# Mutating a minibinder against a Dual OB-containing protein

The target is a Dual OB-containing domain-containing protein from Chloroflexota.

Target sequence: MTDLLLLAMSRLPGGGVSIAGMTTEPDPITGLRWVRPITHKALTLEDLRYVDGTLPRLGDVLALELGEAMPEPPYIENVMVQQGFAPTQRIRSLSAAKRLPFFNTHLDPAPEEILRSSRSRSLCLVKPDDMVATFAVDEETGVYEARLVVHIGRLHSSDQGVLVTDLYWRAWGRQLLGDEPFAEFDAAALREQAGDLFVVIGLNRKGAPVVVGVHPAQSSTVELDEDAL

Starting binder sequence: MSIREIERALAELRIISKHLRRIRRALRDELEELKANGGDSESAEDLRRLRYELYQLSKHVEEMKEALEEERDRQRR

All structures and binding changes here come from a computational model that assesses predicted interfaces; none is measured.

## Round 1: R28A + K59S + E63D

In the starting binder, R28 forms a salt bridge with target D186, K59 pairs with target E145 and rests against Q160, and E63 has no steady partner. What happens to predicted affinity with R28A + K59S + E63D?

It falls sharply, and the starting design remains the running best. The model cannot place the variant reliably. Losing positive charges that face acidic target residues is a plausible cause, though no single mutation can be blamed.

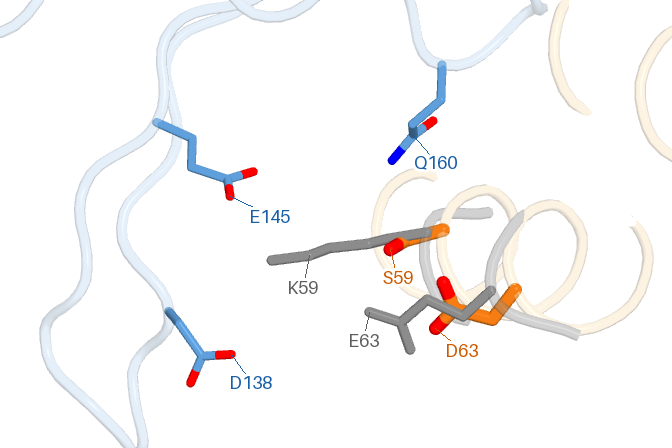
Binder mutations K59S + E63D, with old side chains in gray, new ones in orange, and target D138, E145 and Q160 in blue. These views use one predicted model apiece and draw its polar contacts as dashes; the text follows the consensus of the predictions, so the two can differ.

## Round 2: K18N + Y55M

Binder K18 only grazes target D159, while binder Y55 lies against target T134, A136, Q160 and F182 and hydrogen-bonds to Q160. Would you expect to regret ordering K18N + Y55M?

Probably; predicted binding gets much worse, and the pair is dropped. No dependable pose emerges. Flexible methionine may be a poor substitute for a broad ring lying across the target's strands.

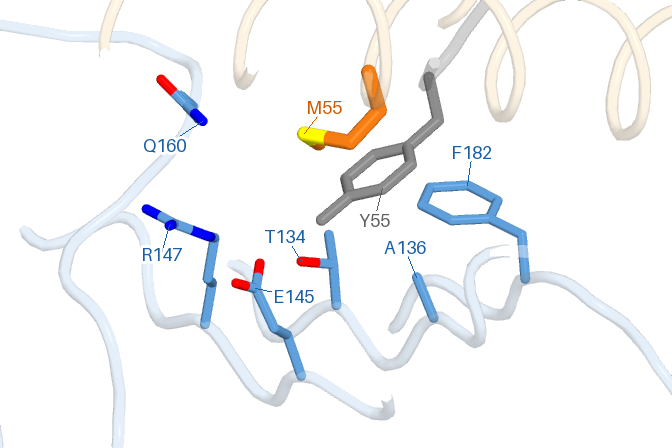
Binder mutation Y55M with target T134, A136, Q160 and F182.

## Round 3: R51P + Y52F + K59V

Binder R51 leans on target F182 and pairs with E184. Binder Y52 hydrogen-bonds to the backbone of target E139 and nestles against E139, P181 and F182, while binder K59 meets target E145 and Q160. In which direction does R51P + Y52F + K59V push predicted binding?

Steeply downward, so the running best stands. The binding mode becomes uncertain. Proline could distort the second helix, phenylalanine lacks tyrosine's hydroxyl, and valine cannot form a salt bridge; any of these might contribute.

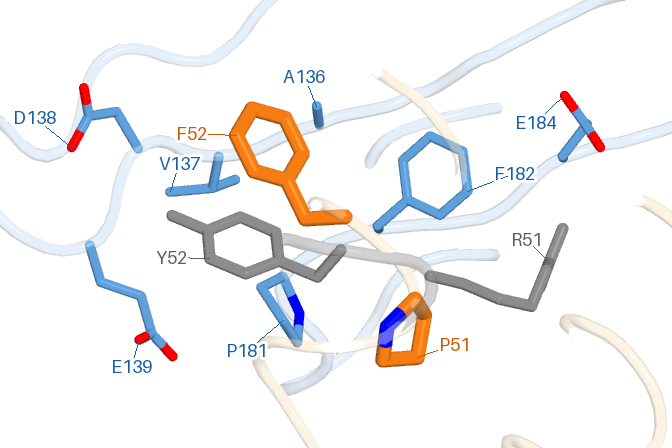
Binder mutations R51P + Y52F with target E139, P181, F182 and E184.

## Round 4: R25Y + R48Y + K59Y

Binder R25 makes no lasting contact, whereas binder R48 and K59 pair with target E180 and E145, respectively. Is R25Y + R48Y + K59Y a help, a hindrance, or neither?

A major hindrance to predicted binding, and it is discarded. With no trustworthy pose, the reason is a guess: tyrosines may not make up for the positive charge lost beside an acidic surface.

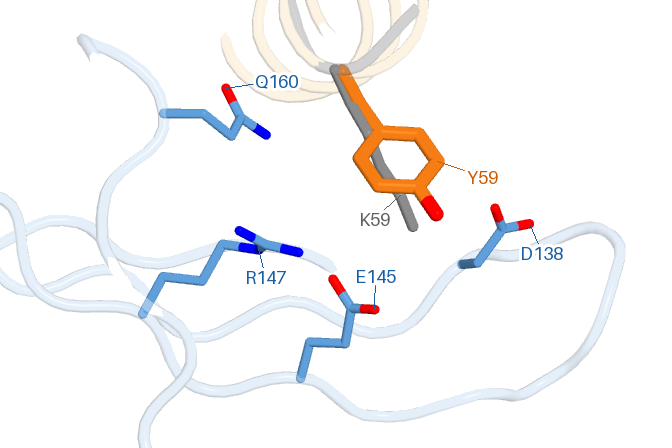
Binder mutation K59Y, overlaid on the earlier design's pose, with target D138, E145, R147 and Q160.

## Round 5: R21K + R48F + Y55N

Binder R21 and R48 form salt bridges with target D159 and E180, respectively, and binder Y55 covers target T134, A136, Q160 and F182. Suppose you introduce R21K + R48F + Y55N: what happens to binding?

It is predicted to decrease greatly, so nothing is kept. The model finds no convincing placement. R21K preserves charge, which makes the lost ring at 55 or the lost charge at 48 the likelier cause.

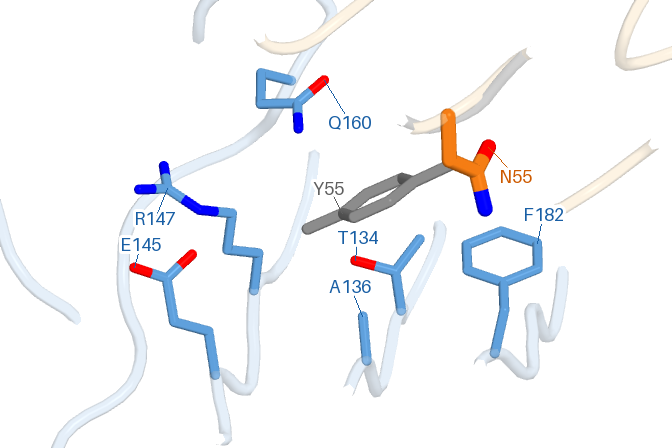
Binder mutation Y55N, overlaid on the earlier design's pose, with target T134, A136, Q160 and F182.

## Round 6: K18H + Y52L + S58E

Binder K18 and S58 brush target D159 and Q160, respectively, while binder Y52 sits against target E139, P181 and F182. How does affinity respond to K18H + Y52L + S58E?

Computed affinity drops steeply, leaving the starting design in place. The new contacts cannot be read reliably. Leucine cannot reproduce tyrosine's hydrogen bond to the target backbone, and glutamate adds negative charge that this surface may repel.

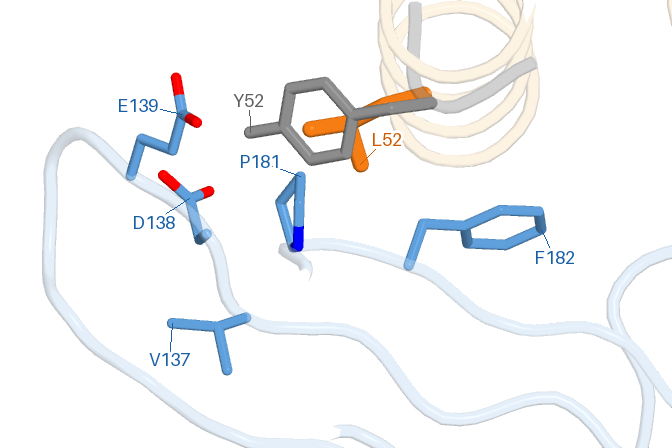
Binder mutation Y52L with target E139, P181 and F182.

## Round 7: S58T + E62K

Binder S58 lightly touches target Q160. Binder E62 rests on that same residue, close to the like charge of target D159. Is S58T + E62K an order you might regret?

Probably; modelled binding gets worse, and the pair is set aside. The pose is unresolved, so contacts do not explain why a seemingly attractive charge reversal fares this way. Lysine may fit poorly, or branched threonine may unsettle the helix.

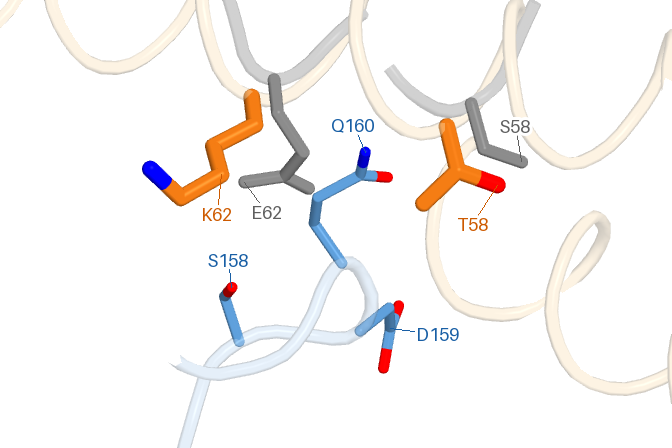
Binder mutations S58T + E62K with target S158, D159 and Q160.

## Round 8: S17M + K18R

Binder S17 and K18, on the first helix, both skim target D159. Which way does S17M + K18R move predicted binding?

Upward, and this variant becomes the running best. M17 still only skims D159, and R18 has no steady contact. Elsewhere, binder R24 gains a hydrogen bond to target Q160, and binder E62 gains one to target S158 while no longer crowding D159. Binder R28 loses its salt bridge to target D186, and binder Y55 its hydrogen bond to target Q160. The benefit may be indirect, through a small resettling of the interface.

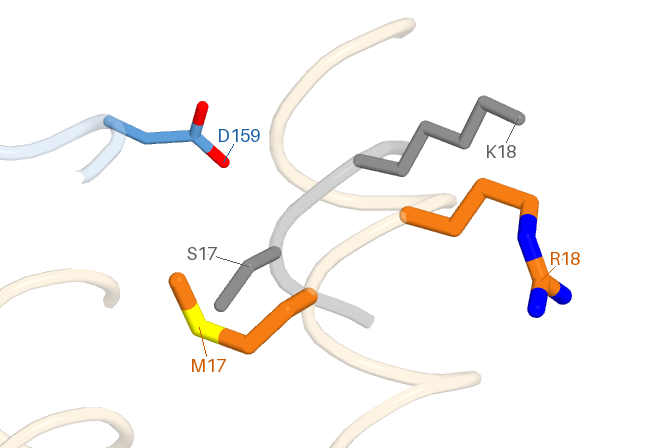
Binder mutations S17M + K18R with target D159.

## Round 9: Q56M + E62Q

Binder Q56 just reaches target D138, and binder E62 now hydrogen-bonds to target S158. What is your verdict on Q56M + E62Q: help, hindrance, or neither?

A help, the model predicts, and both mutations are carried forward. M56 settles against target D138, Q62 lies against target S158 and Q160, and binder Y52 adds a hydrogen bond to the backbone of target V137. Closer packing and less negative charge could each contribute.

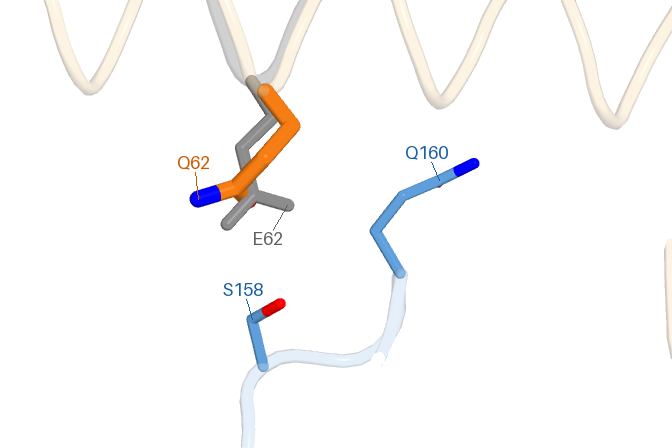
Binder mutation E62Q with target S158 and Q160.

## Round 10: M17K + R49L + R51Q

Binder M17 grazes target D159, binder R49 pairs with target E139, and binder R51 pairs with target E184 while leaning on F182. If M17K + R49L + R51Q goes in, what becomes of binding?

Predicted binding decreases sharply, and the running best is unchanged. K17 and L49 find no stable partners. Q51 still meets target F182 but offers E184 a hydrogen bond in place of a salt bridge. Binder R28 now pairs with target E184, while binder E45 sits near the like-charged target E180. Giving up the arginines' charge pairing probably outweighs what is gained.

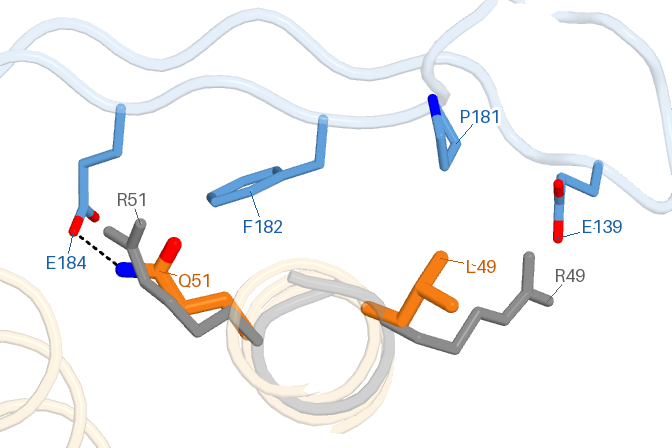
Binder mutations R49L + R51Q with target E139, P181, F182 and E184.

## Round 11: R49K + Y55K + K59H

Binder R49 and K59 pair with target E139 and E145, respectively, and binder Y55 spans target T134, A136, Q160 and F182. What does R49K + Y55K + K59H do to affinity?

Expected affinity falls a long way, and the variant is dropped. It has no reliable pose. Lysine's charge probably cannot replace aromatic packing at 55, and mostly neutral histidine is a poorer salt-bridge partner at 59.

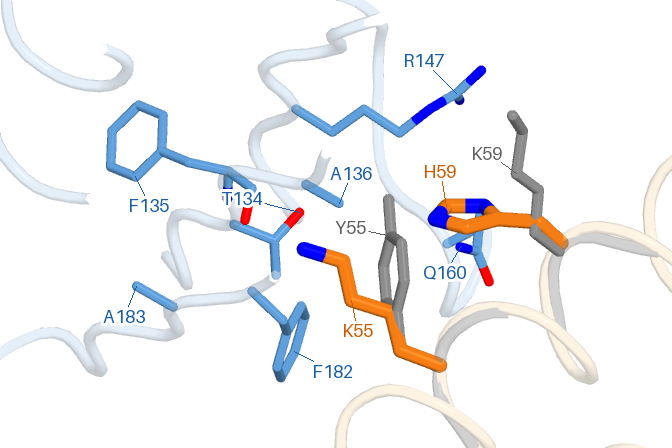
Binder mutations Y55K + K59H, overlaid on the earlier design's pose, with target T134, A136, R147, Q160 and F182.

## Round 12: R28K + K35Q + R48K

In the running best, binder R28 and R48 make only glancing contact with target E184 and E180, respectively, and binder K35 has no steady partner. Would ordering R28K + K35Q + R48K be cause for regret?

No, it improves predicted binding and becomes the running best. K28 forms a salt bridge with target D186, while Q35 and K48 make no lasting contact. The new pairing may account for the gain, even though binder E45 comes close to the like charge of target E180.

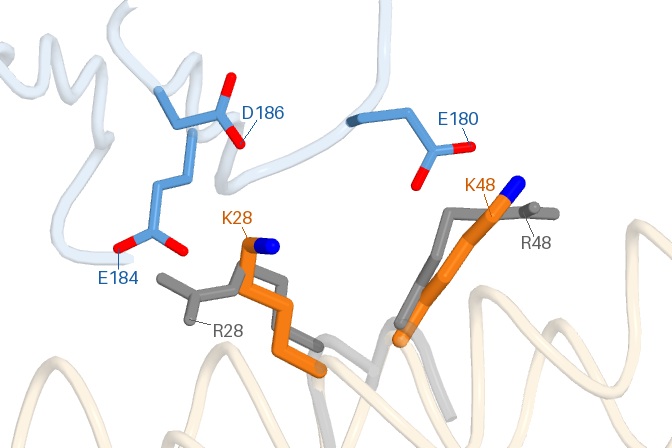
Binder mutations R28K + R48K with target E180, E184 and D186.

## Round 13: R49Y + S58D

Binder R49 holds a salt bridge with target E139, and binder S58 brushes target Q160. In which direction does R49Y + S58D send modelled binding?

Far downward, so neither mutation is kept. Y49 hydrogen-bonds to target E139, and D58 presses against and hydrogen-bonds to target Q160. Binder Y55 gains a backbone hydrogen bond with target Q160, binder E70 pairs with target K206, and binder E53 no longer crowds target E139. However, binder R24 loses its salt bridge to target E184. The lost arginine pairings and a more negative binder plausibly cost more than the new contacts repay.

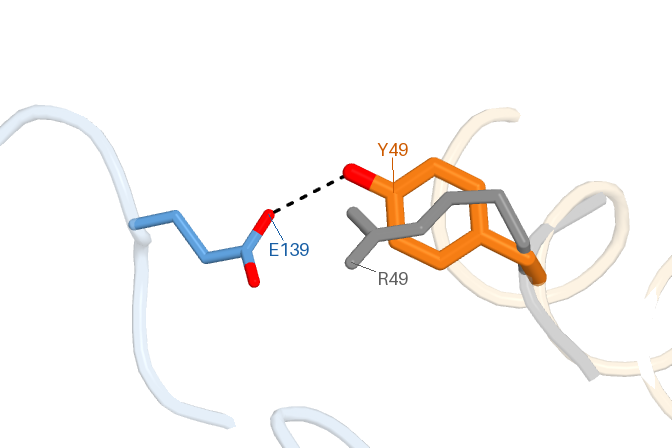
Binder mutation R49Y with target E139.

## Round 14: Y52W + S58A + K59N

Binder Y52 hydrogen-bonds to the backbone of target V137 and E139 and fits against E139, P181 and F182. Binder S58 grazes target Q160, and binder K59 now only skims target E145 and Q160. Does Y52W + S58A + K59N help, hinder, or do neither?

It hinders predicted binding severely and is left behind. The model cannot settle on a pose. Tryptophan is bulkier and lacks the hydroxyl, so it may not suit tyrosine's niche, though the charge lost at 59 could also matter.

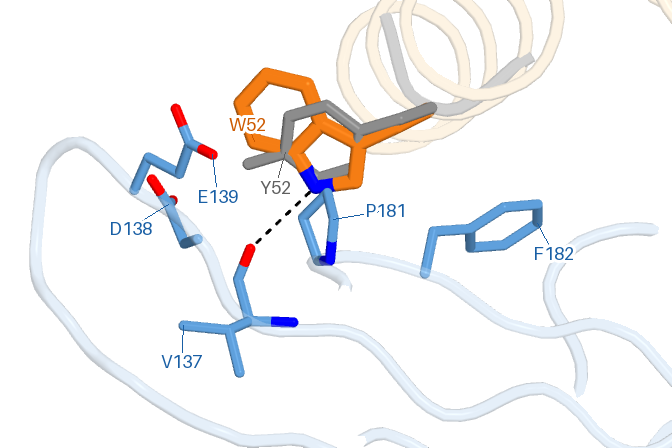
Binder mutation Y52W with target V137, E139, P181 and F182.

## Round 15: L10I + S58G + E70D

Binder L10 has no steady target contact, while binder S58 and E70 just reach target Q160 and K206, respectively. Say you introduce L10I + S58G + E70D: what happens to binding?

It is predicted to increase, giving a new running best. D70 forms a salt bridge with target K206, while I10 still lacks a partner and G58 still grazes target Q160. Binder R18 and R24 now rest on target D159 and F182, respectively, and binder Y55 gains a backbone hydrogen bond with target Q160. The salt bridge may help, and glycine may let the helix sit closer, but their effects are not separated.

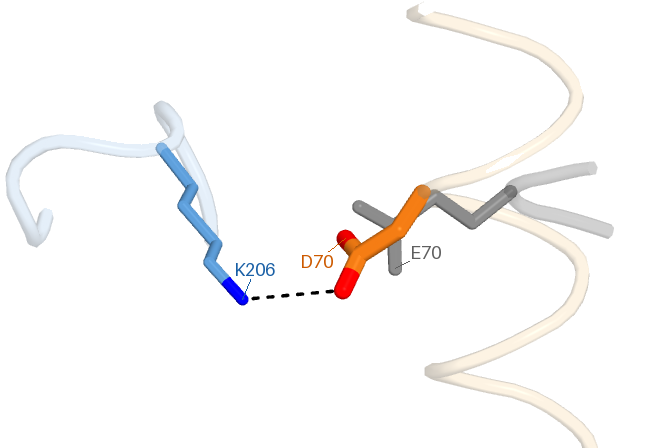
Binder mutation E70D with target K206.

## The final design

The round 15 variant is the overall best, predicted to bind far better than the start. It carries L10I + S17M + K18R + R28K + K35Q + R48K + Q56M + S58G + E62Q + E70D.

Final sequence: MSIREIERAIAELRIIMRHLRRIRRALKDELEELQANGGDSESAEDLKRLRYELYMLGKHVQEMKEALEDERDRQRR

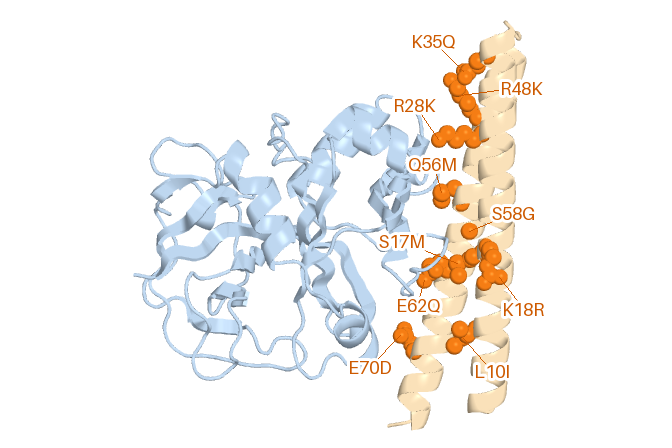
The whole final complex, with the target pale blue, the binder pale orange, and side chains that differ from the start as orange spheres.

## What this target wants from a binder

The predictions favor a pair of central tyrosines ringed by positive charge. Binder Y52 combines ring packing with hydrogen bonds to the backbone of target V137 and E139, while binder Y55 covers target T134, A136, Q160 and F182. Around them, binder R21 pairs with target D159, R24 and R51 with target E184, R49 with target E139, and K59 with target D138. The salt bridge from binder K28 does not persist in the final model.

At the edges, the favored design has methionine at binder position 56 against target D138, neutral glutamine at 62 beside target S158 and Q160, glycine at 58, and aspartate at 70 facing the basic target K206.

The predictions argue against replacing either tyrosine, removing positive charge at binder positions 49, 51 or 59, or putting an acid at 58. Because every round combines mutations, these preferences are inferred from recurring patterns rather than shown for any one position alone.